Designing a nanobody against an archaeal elongation factor 1-beta

The target is elongation factor 1-beta from a Candidatus Woesearchaeota archaeon, possibly a single domain of it: MGKAYVIITLRIMPSSPEADLAHLQHHVDELVTKFAVKPGQFETKPFAFGLKALEVTFMMEESKGSTEPLEDDIKKIHDVENVEVTRIDRALG

The starting binder is a 122-residue nanobody: QVQLQESGGGLVQAGGSLRLSCAASGNTFSKAILGWYRQAPGKEREFVASILRSGSTSYADSVKGRFTISRDNAKNTVYLQMNSLKPEDTAVYYCAVHYFGRIASEGDYIYWGQGTQVTVSS

Predicted structure:
Amino acid sequence: MGKAYVIITLRIMPSSPEADLAHLQHHVDELVTKFAVKPGQFETKPFAFGLKALEVTFMMEESKGSTEPLEDDIKKIHDVENVEVTRIDRALG
Amino acid sequence: QVQLQESGGGLVQAGGSLRLSCAASGNTFSKAILGWYRQAPGKEREFVASILRSGSTSYADSVKGRFTISRDNAKNTVYLQMNSLKPEDTAVYYCAVHYFGRIASEGDYIYWGQGTQVTVSS
Repeated sequence: MGKAYVIITLRIMPSSPEADLAHLQHHVDELVTKFAVKPGQFETKPFAFGLKALEVTFMMEESKGSTEPLEDDIKKIHDVENVEVTRIDRALG
Repeated sequence: QVQLQESGGGLVQAGGSLRLSCAASGNTFSKAILGWYRQAPGKEREFVASILRSGSTSYADSVKGRFTISRDNAKNTVYLQMNSLKPEDTAVYYCAVHYFGRIASEGDYIYWGQGTQVTVSS
């Protein structure tokens, strides 16, 4: 039996319309790299309320447990309003 | 369970002012994104203004310089001060609130009020 993986997407809301999303992405990428089996895929998307959100999709081993520690670390970044999990899918490899 | 109640709409002459209020029951606004949308007859609902937990604001281009959003977390209330009103501002105005949950798939997390009519006569 091979390892089980999950695909996670986090939606990261900046704390300002003027937030430097490239700098935010760099910081989030450093944190995600500790969880992911390979580099996460980033995308900037419109959200509601006239805001843009940063999304990261990554794969991690299911045995690593919850992404809550990662989510909490991302929330501590100065320019982050909040983090939401928008996708959790099991991947079979 | 969240309920939103708008007030302050009405009929006003062009160039006049109105102040809309929206109060919530159920959850506090202190950790929420607050906003106003509007919908004119036959048109899609459109974004008007928003305010973040930090106090940062955003406005639609059509209202910049005329409308001001603010919040009073102690009263669990968001306001929209509308100045220099134009007939094209005529619409039903909706309060909108996004409460952050950990998992967005547990709901849209955008709660809408019932709306208040604003009519601007020329």

The site on the target spans strand residues including R11, M13, F47 and E81 to I88, loops carrying S15 to P17 and F49 to G50, and a helix bearing E68 and E71. It mixes greasy side chains with acidic ones. Nanobody numbering is sequential along the chain. Every structure and binding outcome here comes from a model, and none is measured. Each step modifies the current lead, initially the starting binder, and is compared with it.

What does L52→F do in CDR2? Prediction: the variant is inferior by the score. Leucine rests against target S15, L51 and E81, whereas the phenylalanine variant cannot be placed reliably. The larger ring may fit poorly in these surroundings.

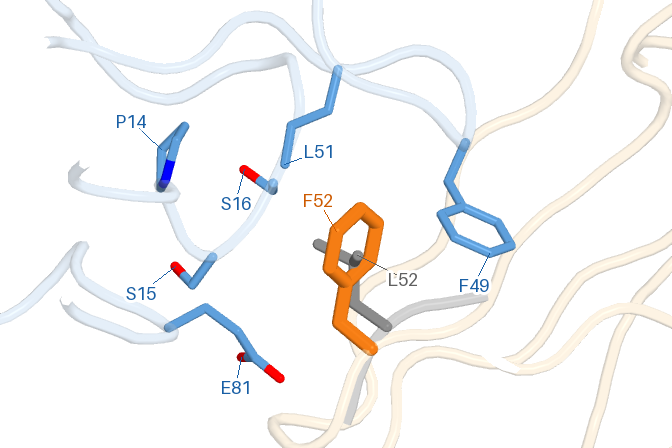
L52→F near target S15, L51 and E81, with the old side chain gray, the new one orange and target residues blue. In every panel, a dashed line is a polar contact in that particular model; some don't hold up in repeat predictions, and the text doesn't count them.

How does S50→G in CDR2 fare? Prediction: the score is essentially unchanged. Serine lies against target F49 and hydrogen bonds to its backbone, while glycine hardly reaches it. Binder S58 picks up a bond to that backbone, perhaps compensating, and binder F100 loses touch with target E84.

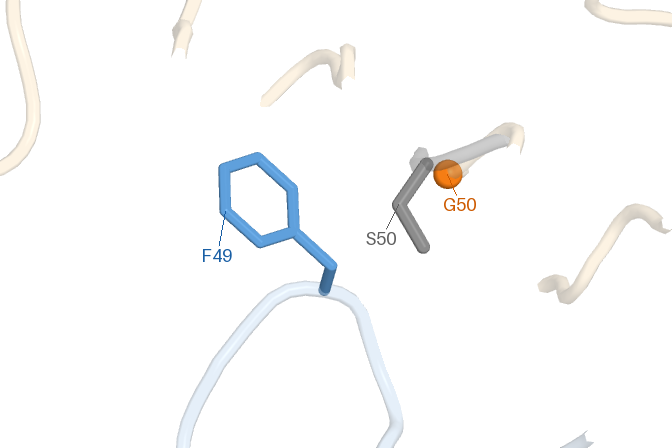
S50→G beside target F49.

What about L52→F + S58→Y, both in CDR2? Prediction: the pair is level with the lead. F52 meets target L51 and E81 but not S15, and binder F100 leaves target E84. Tyrosine lies against target P17 and G50, where serine only grazes the surface. Since F52 alone is unfavorable, Y58 seems to offset its cost.

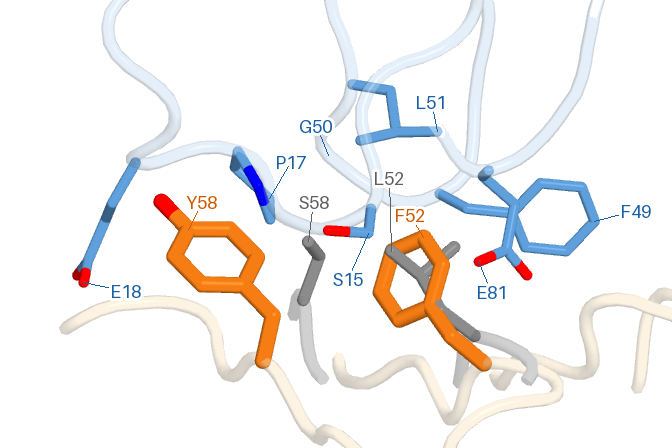
L52→F + S58→Y near target S15, P17, G50, L51 and E81.

What follows from H98→W in CDR3? Prediction: the variant is expected to bind more weakly. Histidine touches target F47 and F49 and hydrogen bonds to target E84. Tryptophan yields no trustworthy complex, perhaps because its double ring is too broad.

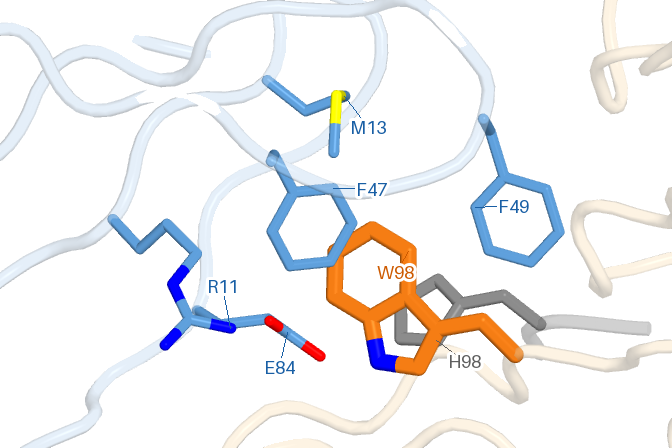
H98→W among target R11, F47, F49 and E84.

How does F100→W + I103→L play out in CDR3? Prediction: the effect is strongly negative. F100 nestles against target M13, E81, N82 and E84, while I103 only brushes target V85. The variant's position is uncertain. Crowding at 100 is plausible, but neither substitution is tested alone.

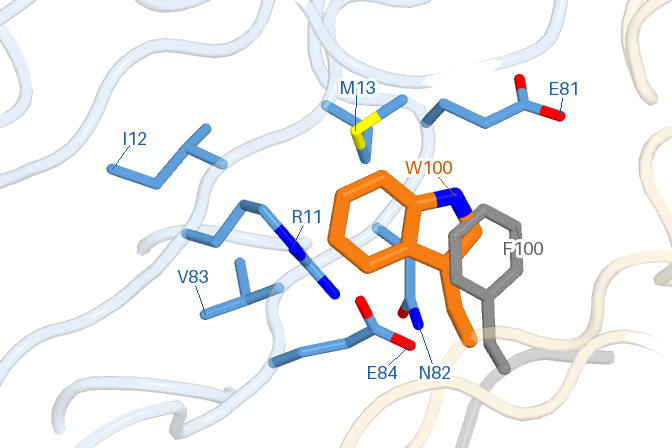
F100→W, laid onto the earlier design's pose, near target M13, E81, N82 and E84.

And S50→V + S56→E in CDR2? Prediction: this pair is inferior by the score. No dependable arrangement emerges. Valine lacks the hydroxyl that serine offers the backbone of target F49, and glutamate adds charge where serine skims target S15 and S16. Glycine's tolerance at 50 argues against the missing hydroxyl alone, leaving bulk or charge as suspects.

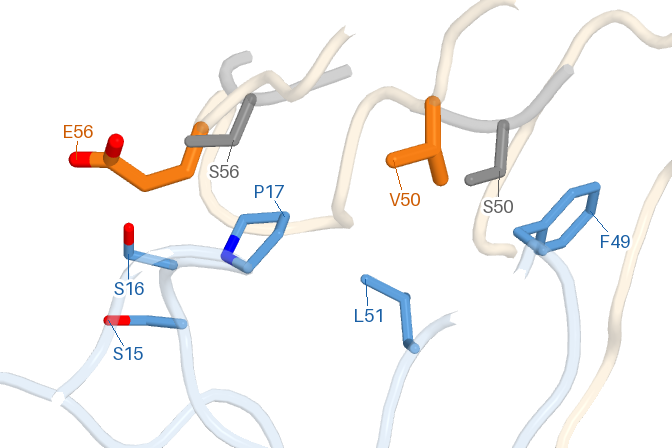
S50→V + S56→E near target S15, S16 and F49.

What happens with R102→W in CDR3? Prediction: the variant is modelled to bind far more weakly. Arginine forms salt bridges with target E68 and E71, and its backbone pairs with that of target V85. Uncharged tryptophan cannot make those bridges, which probably explains why the complex is no longer well defined.

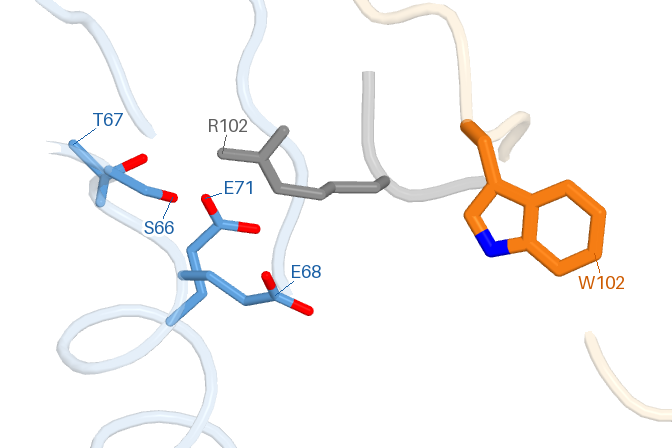
R102→W beside target E68 and E71.

Where does S56→R + I103→V, in CDR2 and CDR3, leave us? Prediction: the score hardly moves. Arginine leans on target S16, and valine, like isoleucine, just grazes target V85. Both seem to be tolerant edge positions, and the lead remains the starting binder.

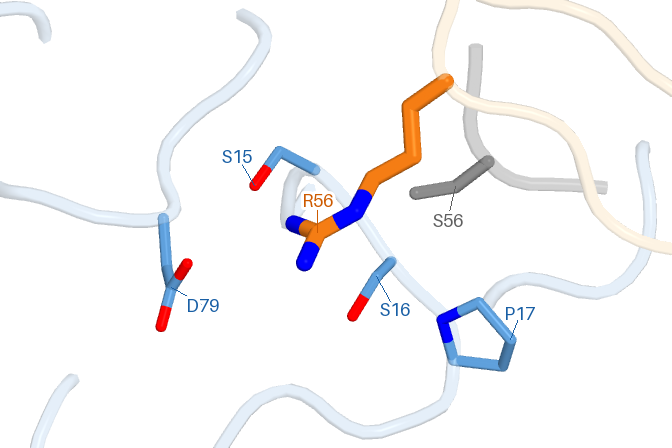
S56→R near target S15, S16 and P17.

What does S50→K do? Prediction: the effect is heavily negative. A long, charged side chain replaces the serine against target F49, and the model settles on no clear placement. Together with the glycine and valine variants, this suggests that there is little room at 50.

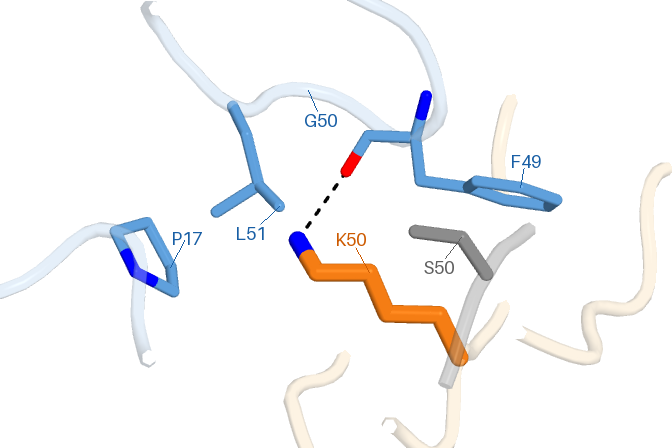
S50→K near target F49, G50 and L51.

How does G101→T in CDR3 fare? Prediction: the variant is superior by the score. Glycine barely reaches target N82, V83 and E84, whereas threonine bonds to E84 through its own backbone. Being less flexible, it may hold the loop in a suitable shape. This becomes the current lead.

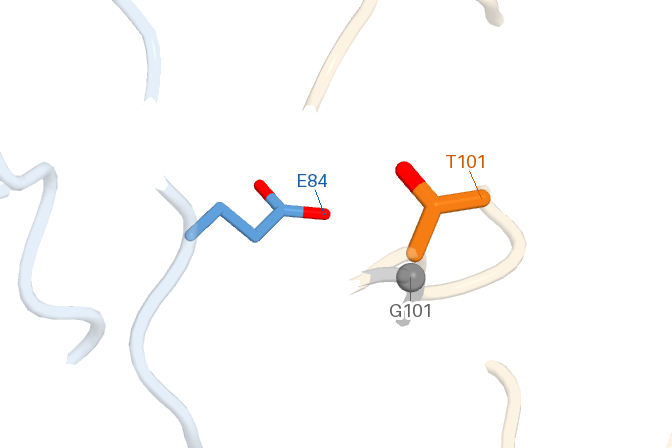
G101→T beside target E84.

What comes of T101→S + R102→N? Prediction: the pair is far inferior by the score. The complex becomes uncertain, so neither the bond from 101 to target E84 nor the contacts of 102 can be confirmed. Losing the charge facing target E68 and E71 is the likelier cause, given the tryptophan result, though serine may contribute.

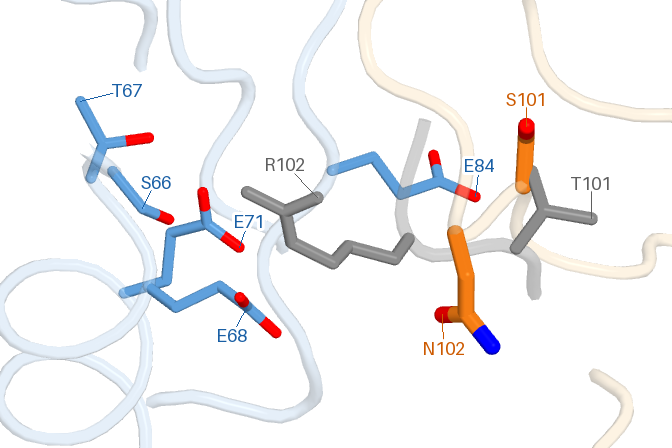
T101→S + R102→N, laid onto the earlier design's pose, near target E68, E71 and E84.

What about D108→Q in CDR3? Prediction: the effect is neutral. In the current lead, aspartate forms a salt bridge with target R11 and touches target F47. Glutamine keeps no lasting contact, so this bridge appears dispensable. D108 stays.

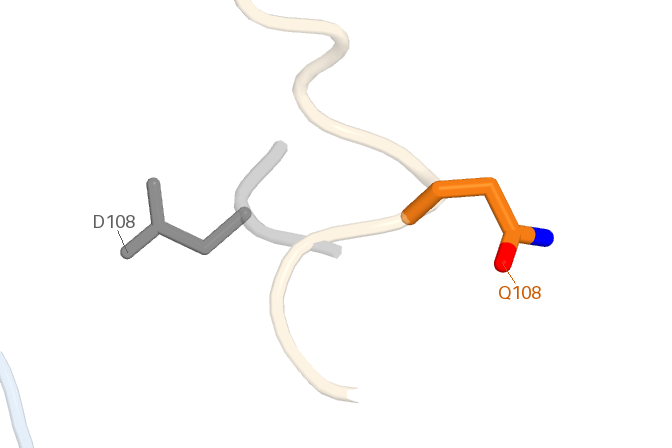
D108→Q, with the old binder laid onto the new pose and no target residue close enough to draw.

How does I103→Y play out? Prediction: the variant is expected to bind more weakly. Isoleucine now rests on target V85, and tyrosine reaches target I88 as well. Binder Y109 and I110 gain contacts with target F47 and A48, respectively, but binder E106 comes close to target E55. Repulsion between these acids may outweigh the added contact.

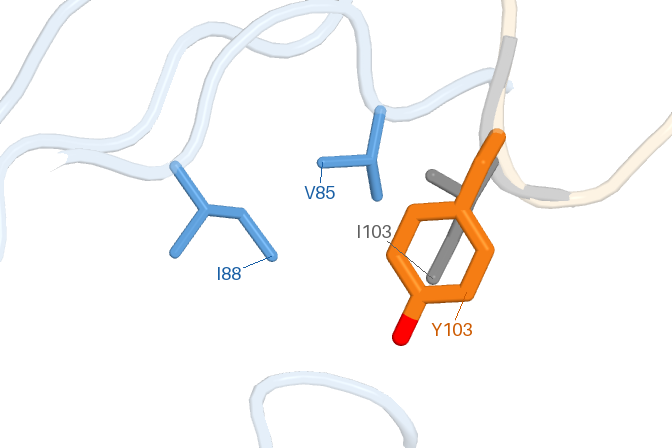
I103→Y near target V85 and I88.

What follows from S58→N + H98→Y, in CDR2 and CDR3? Prediction: the effect is positive. Asparagine lies on target P17 and bonds to the backbone of target G50, going beyond serine's faint contact. Tyrosine keeps histidine's contacts with target F47, F49 and E84 and adds a hydrogen bond to target R11. Its single ring and hydroxyl seem to suit this partly aromatic, partly charged patch. Either substitution could account for the gain, and both enter the current lead.

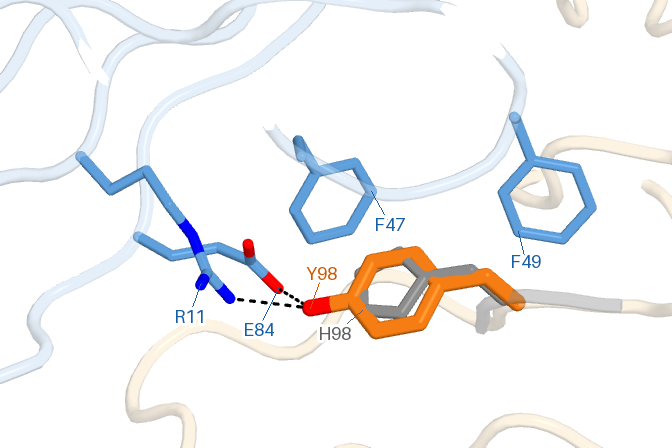
H98→Y among target R11, F47, F49 and E84.

And R53→G in CDR2? Prediction: the variant is modelled to bind more tightly. Arginine lies against target E81, with a salt bridge and hydrogen bonds, while glycine keeps only the bond from its own backbone. The contacts do not explain the gain, though glycine may ease strain in the loop. G53 joins the current lead.

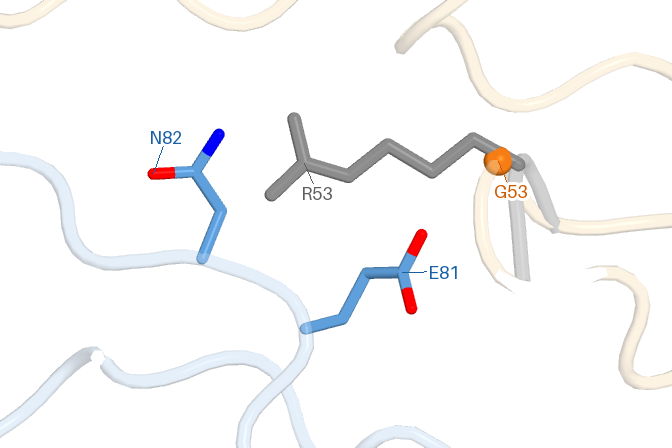
R53→G beside target E81 and N82.

What does Y98→I do? Prediction: the variant is markedly inferior by the score. Isoleucine still touches target F47 and F49 but cannot hydrogen bond to target R11 or E84. Binder Y109 gains contact with target F47, yet binder F100, D108 and I110 lose target E81, R11 and F49, respectively. Greasy contact alone seems insufficient at 98.

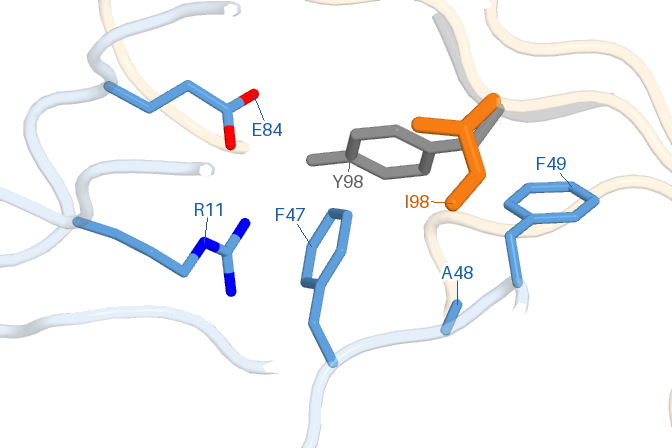
Y98→I among target R11, F47, F49 and E84.

How does S56→T fare? Prediction: the score is about the same. Serine now bonds to the backbone of target S15. Threonine keeps that bond and adds contact with target S15 and S16, to no evident benefit, so S56 stays.

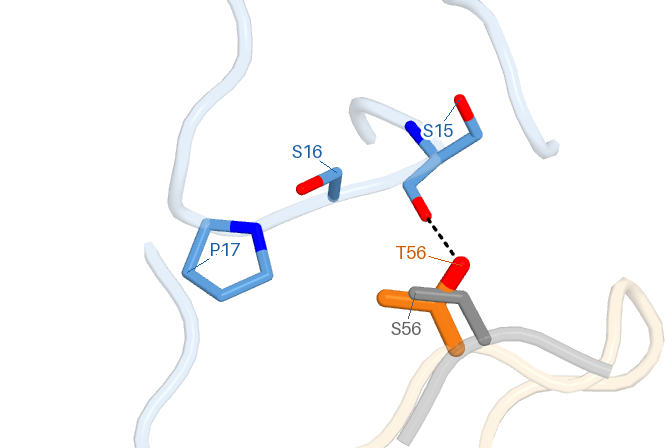
S56→T near target S15, S16 and P17.

The best design overall carries R53→G + S58→N + H98→Y + G101→T. It is far superior to the start by the score, and its interface is modelled with confidence: QVQLQESGGGLVQAGGSLRLSCAASGNTFSKAILGWYRQAPGKEREFVASILGSGSTNYADSVKGRFTISRDNAKNTVYLQMNSLKPEDTAVYYCAVYYFTRIASEGDYIYWGQGTQVTVSS

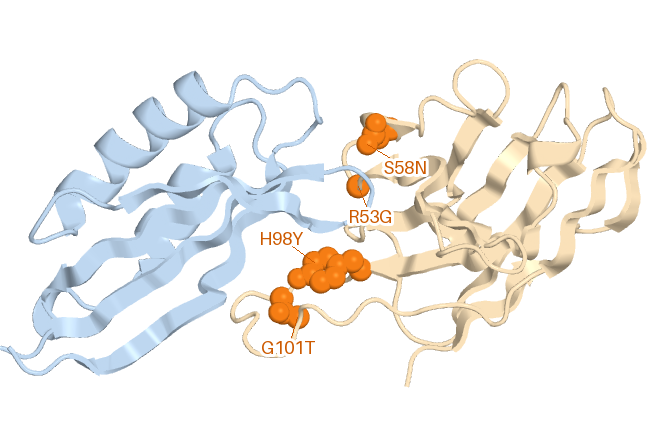
The whole final complex, with the target pale blue, the binder pale orange and side chains that differ from the start as orange spheres.

What does this target want from a binder? The predictions favor enclosing target F49 with binder I33, Y37, F47, S50, A96, Y98 and I110. Of the two tested, 50 should stay small, and 98 is best served by a single ring able to hydrogen bond, with tyrosine reaching target R11 and E84.

Along the target's E81 to V85 stretch, they favor F100 against the surface, T101 bonding through its backbone, and a positively charged R102 reaching target E68 and E71. In CDR2, they favor keeping L52, using glycine at 53, and placing N58, whose benefit is seen only alongside Y98, by the backbone of target F49 and G50. Positions 56 and 108 allow some latitude.

The predictions disfavor lysine at 50, phenylalanine alone at 52, tryptophan or isoleucine at 98, tyrosine at 103 and removing the charge at 102. Tryptophan at 100 and valine at 50 are suspect, though each is tried only in a pair. Extra contacts do not by themselves bring tighter predicted binding.